Engineer: What is the target?

Analyst: Citrate lyase holo-[acyl-carrier protein] synthase from Negativicutes, possibly just one domain of it. The site is mostly helical, with hydrophobic side chains beside charged and polar ones.

Engineer: The target sequence is: MDTLFSGIEITLQEVLKNKEARAALQRELLAQYKAPIISFTINMPGQVKLSPASRFLHKTGLERLKKSLEAAGLSIHAIQTVENNTGPEAFFSVAAEARLLKKIACQVEDEDEVGRLFDMDVLAMDGVPISRTTLKLPQRKCFICEQVAAVCARSRRHTSAELLAKIKQIIMAVQG

The starting nanobody, numbered sequentially along its chain, is: EVQLVESGGGLVQAGGSLRLSCVASGITVSKSFLAWYRQPPGNERDWVATIAEDITDYADSVKGRFTVSRDNAKNTLYLQMNSLEPEDTATYYCWDFFREIWGQGTLVTVSS

Folding the sequences together gives this model.
């Protein structure tokens, strides 16, 4: 395995525990700031979620999202980051309408090939994610082919090796 | 031939500072995904810091004390190490993630 993607393989038990911790933190932040949340992770294939690649991609996305929110004139109440073997995570509590936040998040995700690796989920005050379909936005595309990302992933259309090779190509292209 | 050559190691008292250099040839530092690693005596290599694009990242044990940077004109990667502790004693290596190439290493010894 390429060292750019090296790290500790996670178990199903760690994934489930992380899902519970994430949900709890999201509820806490909604209650504390009384504002919608952007929950940001990296779409890394395979069982290694924390790697030099995912750290780089996540920091890139953090900077892009922060810049986009500031350019829109929005107030960010808080940014919390969490890092463990299940991958880097960030939570933005933002003083804005959730639908506006979803449009901004989708724009960041759709900006280029790097953005396709971002997963920027927007939770309204009721804790329910806002879908691209609700806003009549195009579905997210697979970063290898022109298929819808969710459909492509479910059908396991690409091998883990193909996915990682493409991600490496995307990261190299960002460098120049 | 791609080469990475570390220098700047030596003996320093706790609380002191050192700057390590990694001179690259055969690659362009500004277009590379580079890191510093260290290998304490009798231990495995541990990640220290990464630089790619204008993004830097650090291991928790060195955050706030170490700074990674580069000089594109000299094609050189740097590690500025401040407030050194005896636990920082190690051979320090630079690493290119894209080429998967190590330098030869430079020894840093921090005395108490």
């Amino acid at each position: 395995m390429d060292t750019l993607f090296s790290g500790i393989e996670i178990t199903l038990q760690e994934v489930l525990k992380n899902k519970e911790a994430r949900a709890a933190l999201q509820r806490e932040l909604l209650a504390q700031y009384k504002a919608p949340i952007i929950s940001f992770t990296i779409n890394m294939p395979g069982q290694v979620k924390l790697s030099p690649a995912s750290r780089f991609l996540h920091k890139t996305g953090l900077e892009r999202l922060k810049k986009s929110l500031e350019a829109a004139g929005l107030s960010i109440h808080a940014i919390q980051t969490v890092e463990n073997n299940t991958g880097p995570e960030a939570f933005f509590s933002v003083a804005a309408e959730a639908r506006l936040l979803k449009k901004i998040a989708c724009q960041v995700e759709d900006e280029d090939e790097v953005g396709r690796l971002f997963d920027m989920d927007v939770l309204a005050m009721d804790g329910v994610p806002i879908s691209r379909t609700t806003l009549k936005l195009p579905q997210r595309k697979c970063f290898i082919c022109e298929q819808v990302a969710a459909v492509c992933a479910r059908s396991r259309r690409h091998t883990s090796a193909e996915l990682l090779a493409k991600i490496k190509q995307i990261i190299m292209a960002v460098q120049g | 031939e791609v080469q990475l050559v570390e220098s700047g190691g030596g003996l320093v008292q706790a609380g002191g500072s050192l700057r390590l250099s990694c001179v690259a040839s055969g690659i362009t530092v500004s277009k590379s995904f580079l890191a510093w690693y260290r290998q304490p005596p009798g231990n495995e290599r541990d990640w220290v810091a990464t630089i790619a694009e204008d993004i830097t990242d650090y291991a928790d044990s060195v955050k706030g004390r170490f700074t990674v940077s580069r000089d594109n004109a000299k094609n050189t990667l740097y590690l500025q190490m401040n407030s050194l502790e005896p636990e920082d004693t190690a051979t320090y290596y630079c690493w290119d993630f894209f080429r998967e190439i190590w330098g030869q290493g430079t020894l840093v010894t921090v005395s108490s």

How do they meet?

Analyst: All structures and outcomes here are computed, with binding changes judged from modelled interfaces rather than measured. The binder's CDR1 and CDR2 cover target F56, CDR3 reaches target L4 and I171, and framework W47 rests against target R55. Each variant is compared with the baseline, the best design so far.

Engineer: What do K31D, E53Q and F98Y do?

Analyst: The variant underperforms badly in silico, with no reliable pose. In the baseline, binder K31 grazes target Q175, E53 lies against target F56, V174 and Q175, and F98 against target I171, M172 and Q175. Tyrosine's hydroxyl may suit that largely hydrophobic patch poorly, but the swaps cannot be separated.

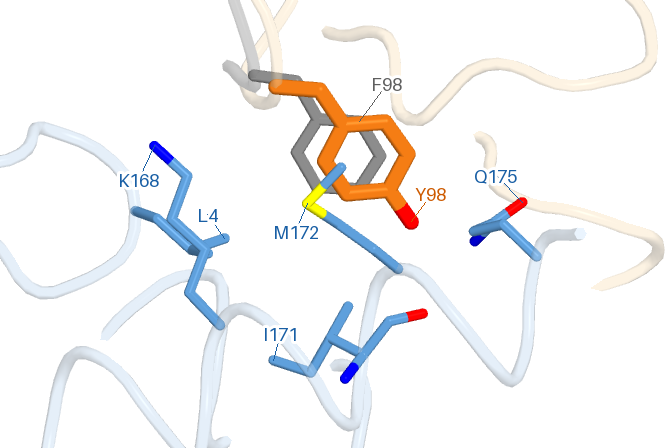
F98Y is shown by target I171, M172 and Q175, with the old side chain gray, the new one orange and target residues blue. The close-ups each come from a single predicted structure, whose polar contacts are dashed; the text counts only contacts that most of the models share.

Engineer: And S30R, F33I and E100H?

Analyst: Predicted affinity is much lower, and the placement is uncertain. Binder S30 only brushes target Q175, while F33 spans target L4, F56 and I171, a reach isoleucine may lack. Removing the binder's E100 charge near target D2 should relieve repulsion, yet any benefit is hidden.

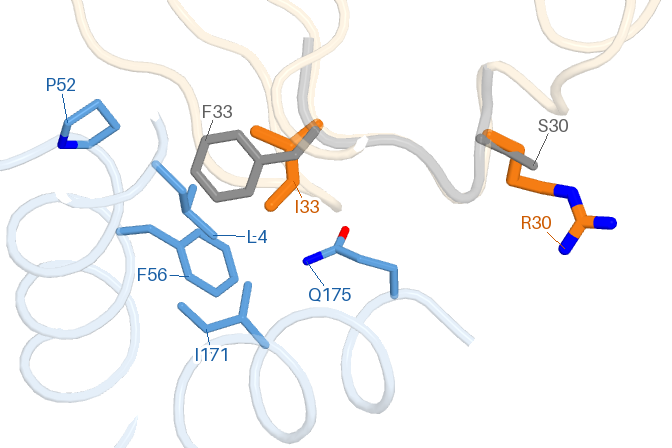
F33I and S30R are overlaid on the baseline pose near target L4, F56, I171 and Q175.

Engineer: What about F33P, D54Y and F98P?

Analyst: The modelled interface deteriorates sharply, leaving no dependable pose. Binder D54 has no lasting contact to lose, but both phenylalanines touch target I171 and its neighbours. Proline removes their aromatic surface and constrains the backbone, either of which could matter.

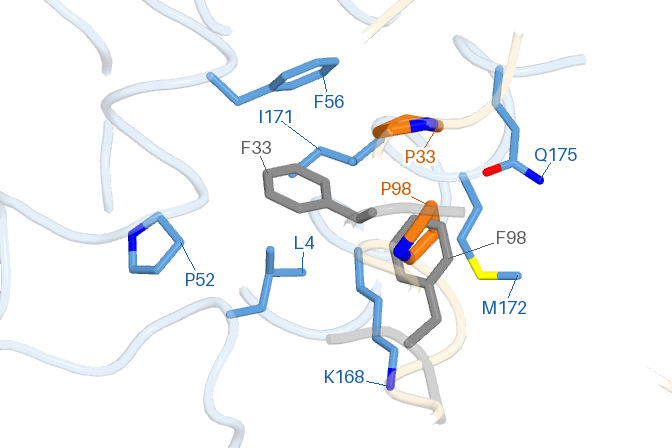
F33P and F98P appear beside target L4, F56, I171 and M172.

Engineer: How do S30L, K31H and T56E fare?

Analyst: This is a poorer predicted binder. In CDR1, L30 loses serine's light touch on target Q175, while H31 gains a hydrogen bond to that residue's backbone. Binder E56 keeps threonine's backbone hydrogen bond to target K59. The contacts don't explain the decline, and an added bond evidently guarantees nothing.

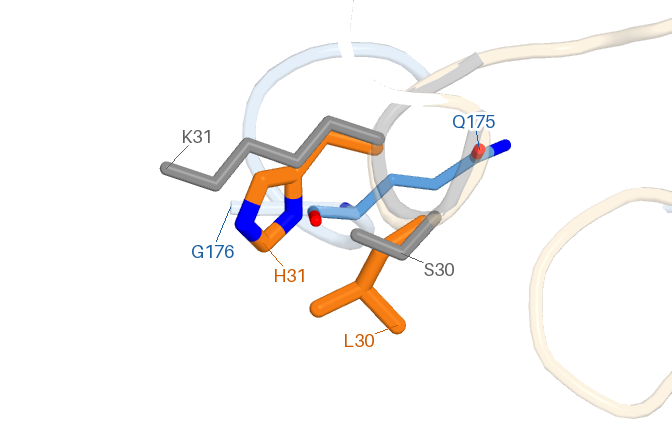
K31H and S30L are drawn with target Q175 and G176.

Engineer: Suppose the swaps are S30E, K31F and A52V.

Analyst: That set is predicted to be very harmful, and the binder's position is unresolved. Its S30 and K31 only skim target Q175, but A52 sits against target F56. Branched valine might crowd that ring, though the CDR1 swaps could also be responsible.

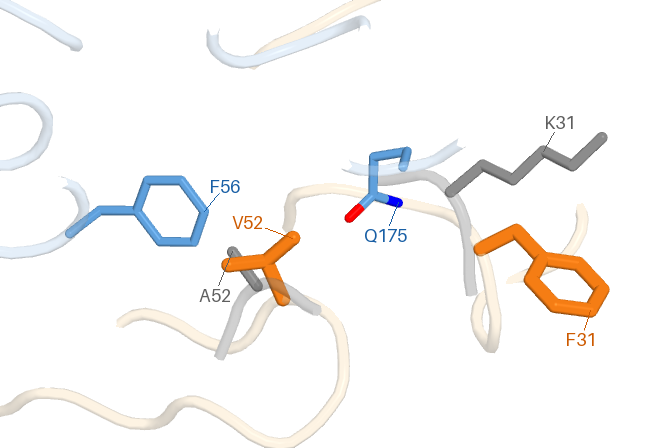
A52V and K31F are shown near target F56 and Q175.

Engineer: What happens with D57E, F97L and F98S?

Analyst: Predicted affinity falls a long way, with no trustworthy pose. Binder D57 forms salt bridges with target R55 and K59; glutamate keeps the charge but changes its reach. Binder F97 covers target T3, L4 and P52, so shrinking both it and F98 probably strips much of CDR3's hydrophobic contact.

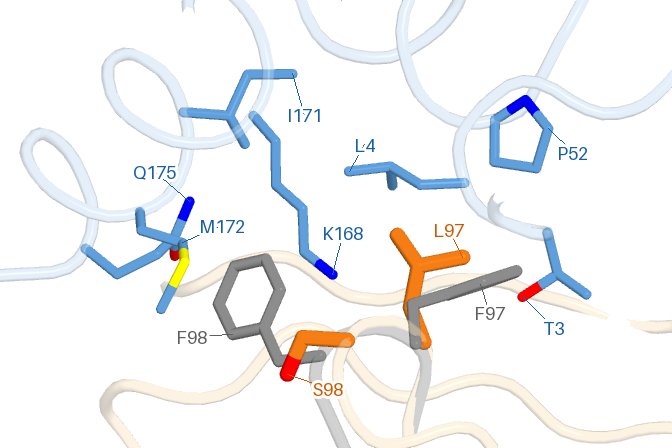
F97L and F98S are superimposed on the baseline pose by target L4, P52, I171 and M172.

Engineer: And I55L, T56V and F98Q?

Analyst: They make a far poorer predicted binder that finds no convincing placement. Binder I55 leans on target F56 and K59, and leucine branches differently. Binder T56 bonds through its backbone, which valine could also do. Glutamine at binder 98 would offer a polar amide to hydrophobic target I171 and M172, a plausible mismatch.

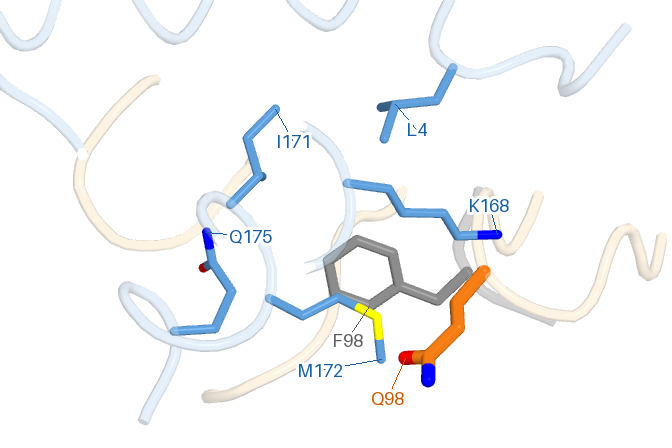
F98Q is overlaid on the baseline pose beside target I171, M172 and Q175.

Engineer: Where do E53W, I55A and F97L lead?

Analyst: To a much worse modelled interface, too uncertain to give new contacts. Tryptophan adds bulk where binder E53 meets target F56 and its backbone bonds to target Q175. Alanine and leucine meanwhile trim side chains that cover target F56 and L4, respectively. Crowding and lost coverage are both possible.

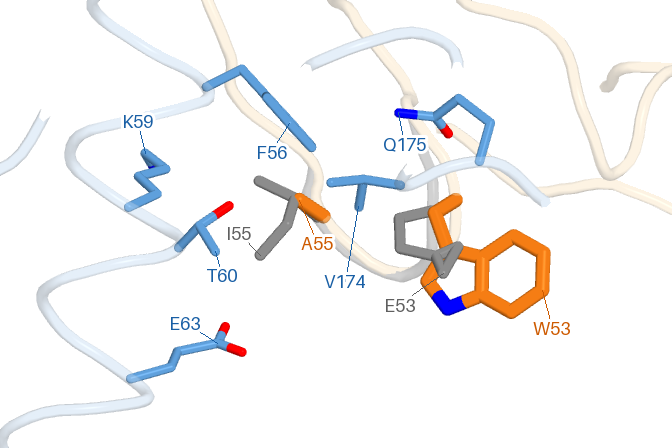
E53W and I55A are placed on the baseline pose near target F56, K59, V174 and Q175.

Engineer: What about F33L, E53D and F97Y?

Analyst: The variant underperforms heavily in silico and has no settled pose. Aspartate shortens binder 53, while the other swaps alter rings that share target L4 and might fit it closely. Chemically conservative swaps can add up to a large predicted loss.

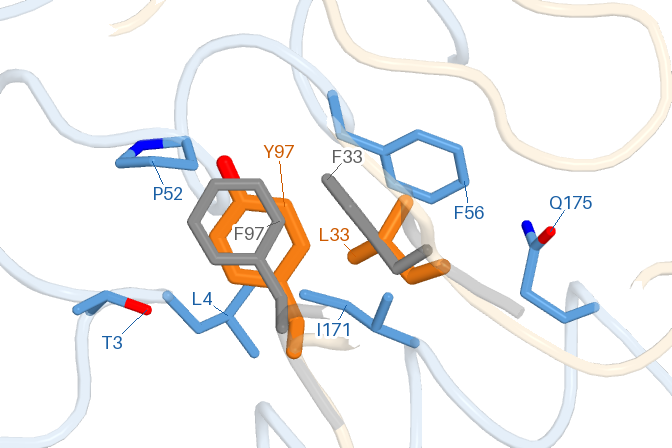
F97Y and F33L are drawn with target T3, L4, P52, F56 and I171.

Engineer: And E53D with D54A and F97N?

Analyst: Predicted affinity is again far lower, and the pose is doubtful. Binder D54 sits clear of the target, whereas asparagine at binder 97 replaces the ring over target L4 and P52 with a small polar group. Both E53D variants also change F97, so aspartate's own effect is unknown.

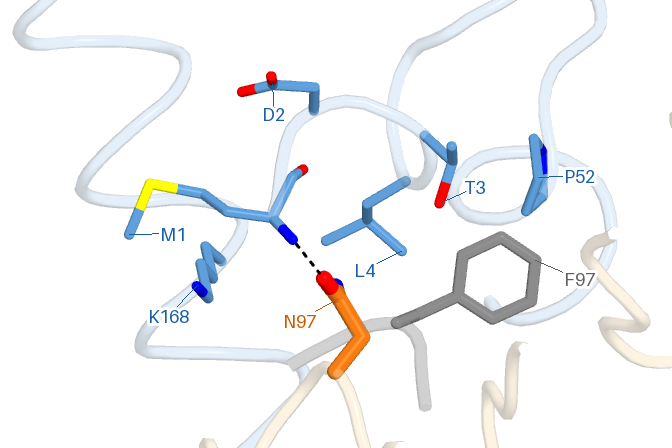
F97N appears beside target T3, L4 and P52.

Engineer: How do S30G, E53N and I55V fare?

Analyst: The modelled interface improves greatly, and this becomes the baseline. Binder N53 no longer rests on target V174, but keeps its contacts with target F56 and Q175 and adds hydrogen bonds to the backbones of target V174 and G176. Binder V55 still meets target F56 and K59, and G30 grazes target Q175 and G176. The smaller residues may seat better against the target's chain end, though none earns the credit alone.

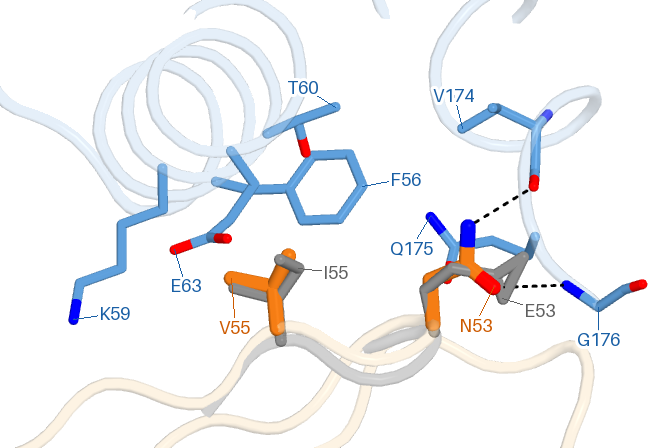
E53N and I55V are shown with target F56, K59, V174, Q175 and G176.

Engineer: From there, what do V55L, T56N and E100D do?

Analyst: They are predicted to be strongly harmful, with no reliable placement. Leucine might fit target F56 and K59 less neatly than valine, and asparagine could shift the binder backbone that bonds to K59. Binder E100 hydrogen-bonds to target T3's backbone in this baseline, and shorter aspartate may fall short.

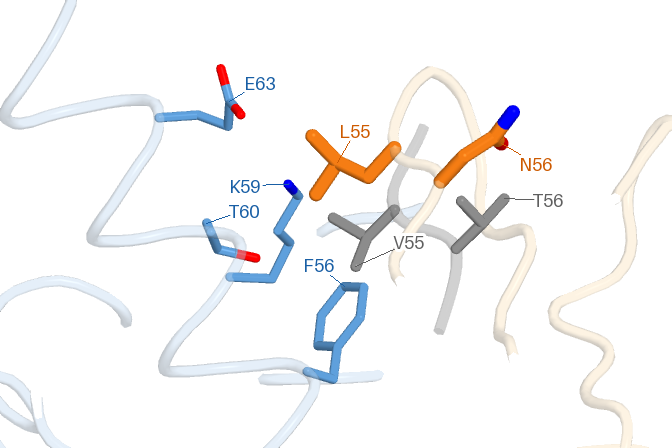
V55L and T56N are drawn near target F56 and K59.

Engineer: What about F33L, D57F and F97W?

Analyst: This is a much poorer predicted binder, without a credible pose. Phenylalanine cannot make binder D57's salt bridges to target R55 and K59. Binder F33 and F97 both touch target L4 and P52 here, and shrinking one while enlarging the other may spoil their joint fit.

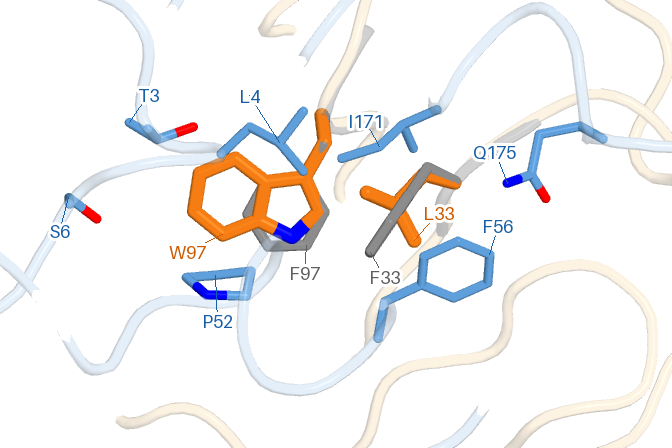
F33L and F97W are overlaid on the baseline pose by target L4, P52, F56 and I171.

Engineer: And N53D, D54T and T56Q?

Analyst: The variant outperforms the baseline in silico and replaces it. Binder D53 keeps target F56 and the backbone bond to Q175, but loses the bonds to target V174 and G176. Binder T54, like its predecessor, makes no persistent contact, and Q56 only brushes target K59 where threonine bonded to it. The contacts don't account for the gain, but aspartate at binder 53 is evidently acceptable in this setting.

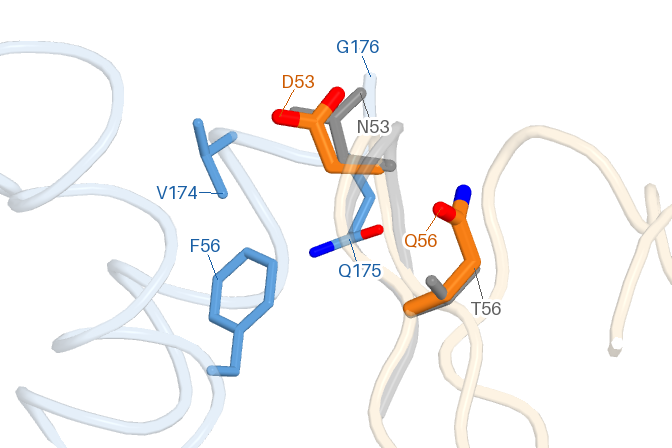
N53D and T56Q are shown with target F56, V174, Q175 and G176.

Engineer: What happens with V55T, D57A and E100Y?

Analyst: The modelled interface deteriorates severely, and the pose becomes uncertain. Threonine brings a hydroxyl to the binder's contact with target F56. Alanine removes the salt bridges to target R55 and K59, along with possible repulsion from target E83. Tyrosine may disrupt binder E100's hydrogen bond to target T3. The baseline stands.

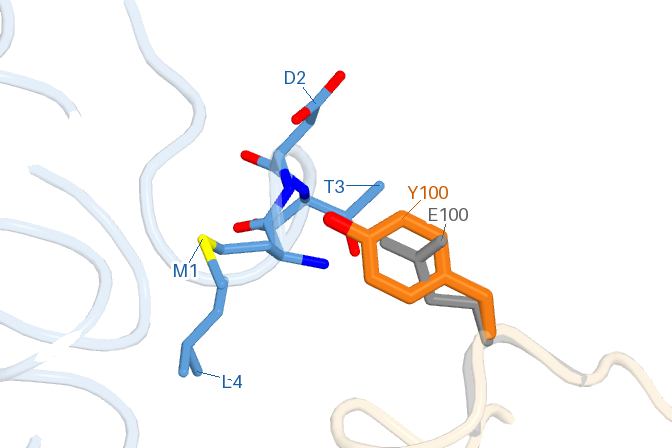
E100Y is superimposed on the baseline pose near target D2, T3 and L4.

Engineer: Which design comes out best?

Analyst: The one carrying S30G, E53D, D54T, I55V and T56Q. Its predicted affinity is far higher than the start's, and its modelled interface is confident.

Its sequence is: EVQLVESGGGLVQAGGSLRLSCVASGITVGKSFLAWYRQPPGNERDWVATIADTVQDYADSVKGRFTVSRDNAKNTLYLQMNSLEPEDTATYYCWDFFREIWGQGTLVTVSS

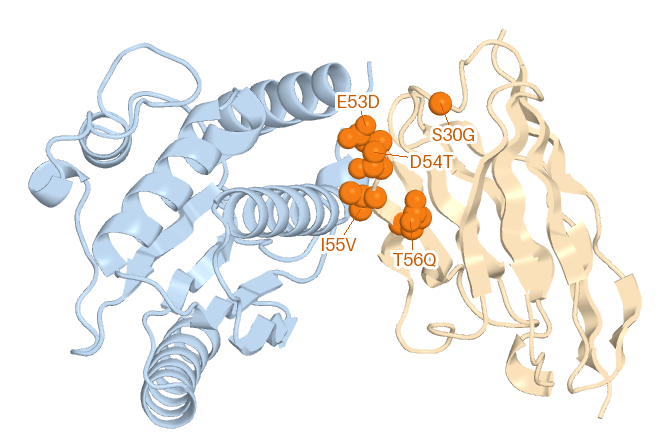
The final complex has the target in pale blue, the binder in pale orange and side chains that differ from the start as orange spheres.

Engineer: So what does this target want from a binder?

Analyst: The predictions favor phenylalanines at binder 33, 97 and 98, covering target L4, P52, F56, I171 and M172, with binder W47 against target R55 and W95 against target T3. Around target F56 they favor compact residues: alanine at binder 52, aspartate or asparagine at 53 and valine at 55. They also favor binder D57 pairing with target R55 and K59, and binder E100 bonding to target T3.

They disfavor replacing those phenylalanines or D57, putting leucine at binder 55, and adding bulk at binder 52 or 53. Those cautions are inferences, since every swap comes in combination and most of the losing variants have no pose reliable enough to interpret.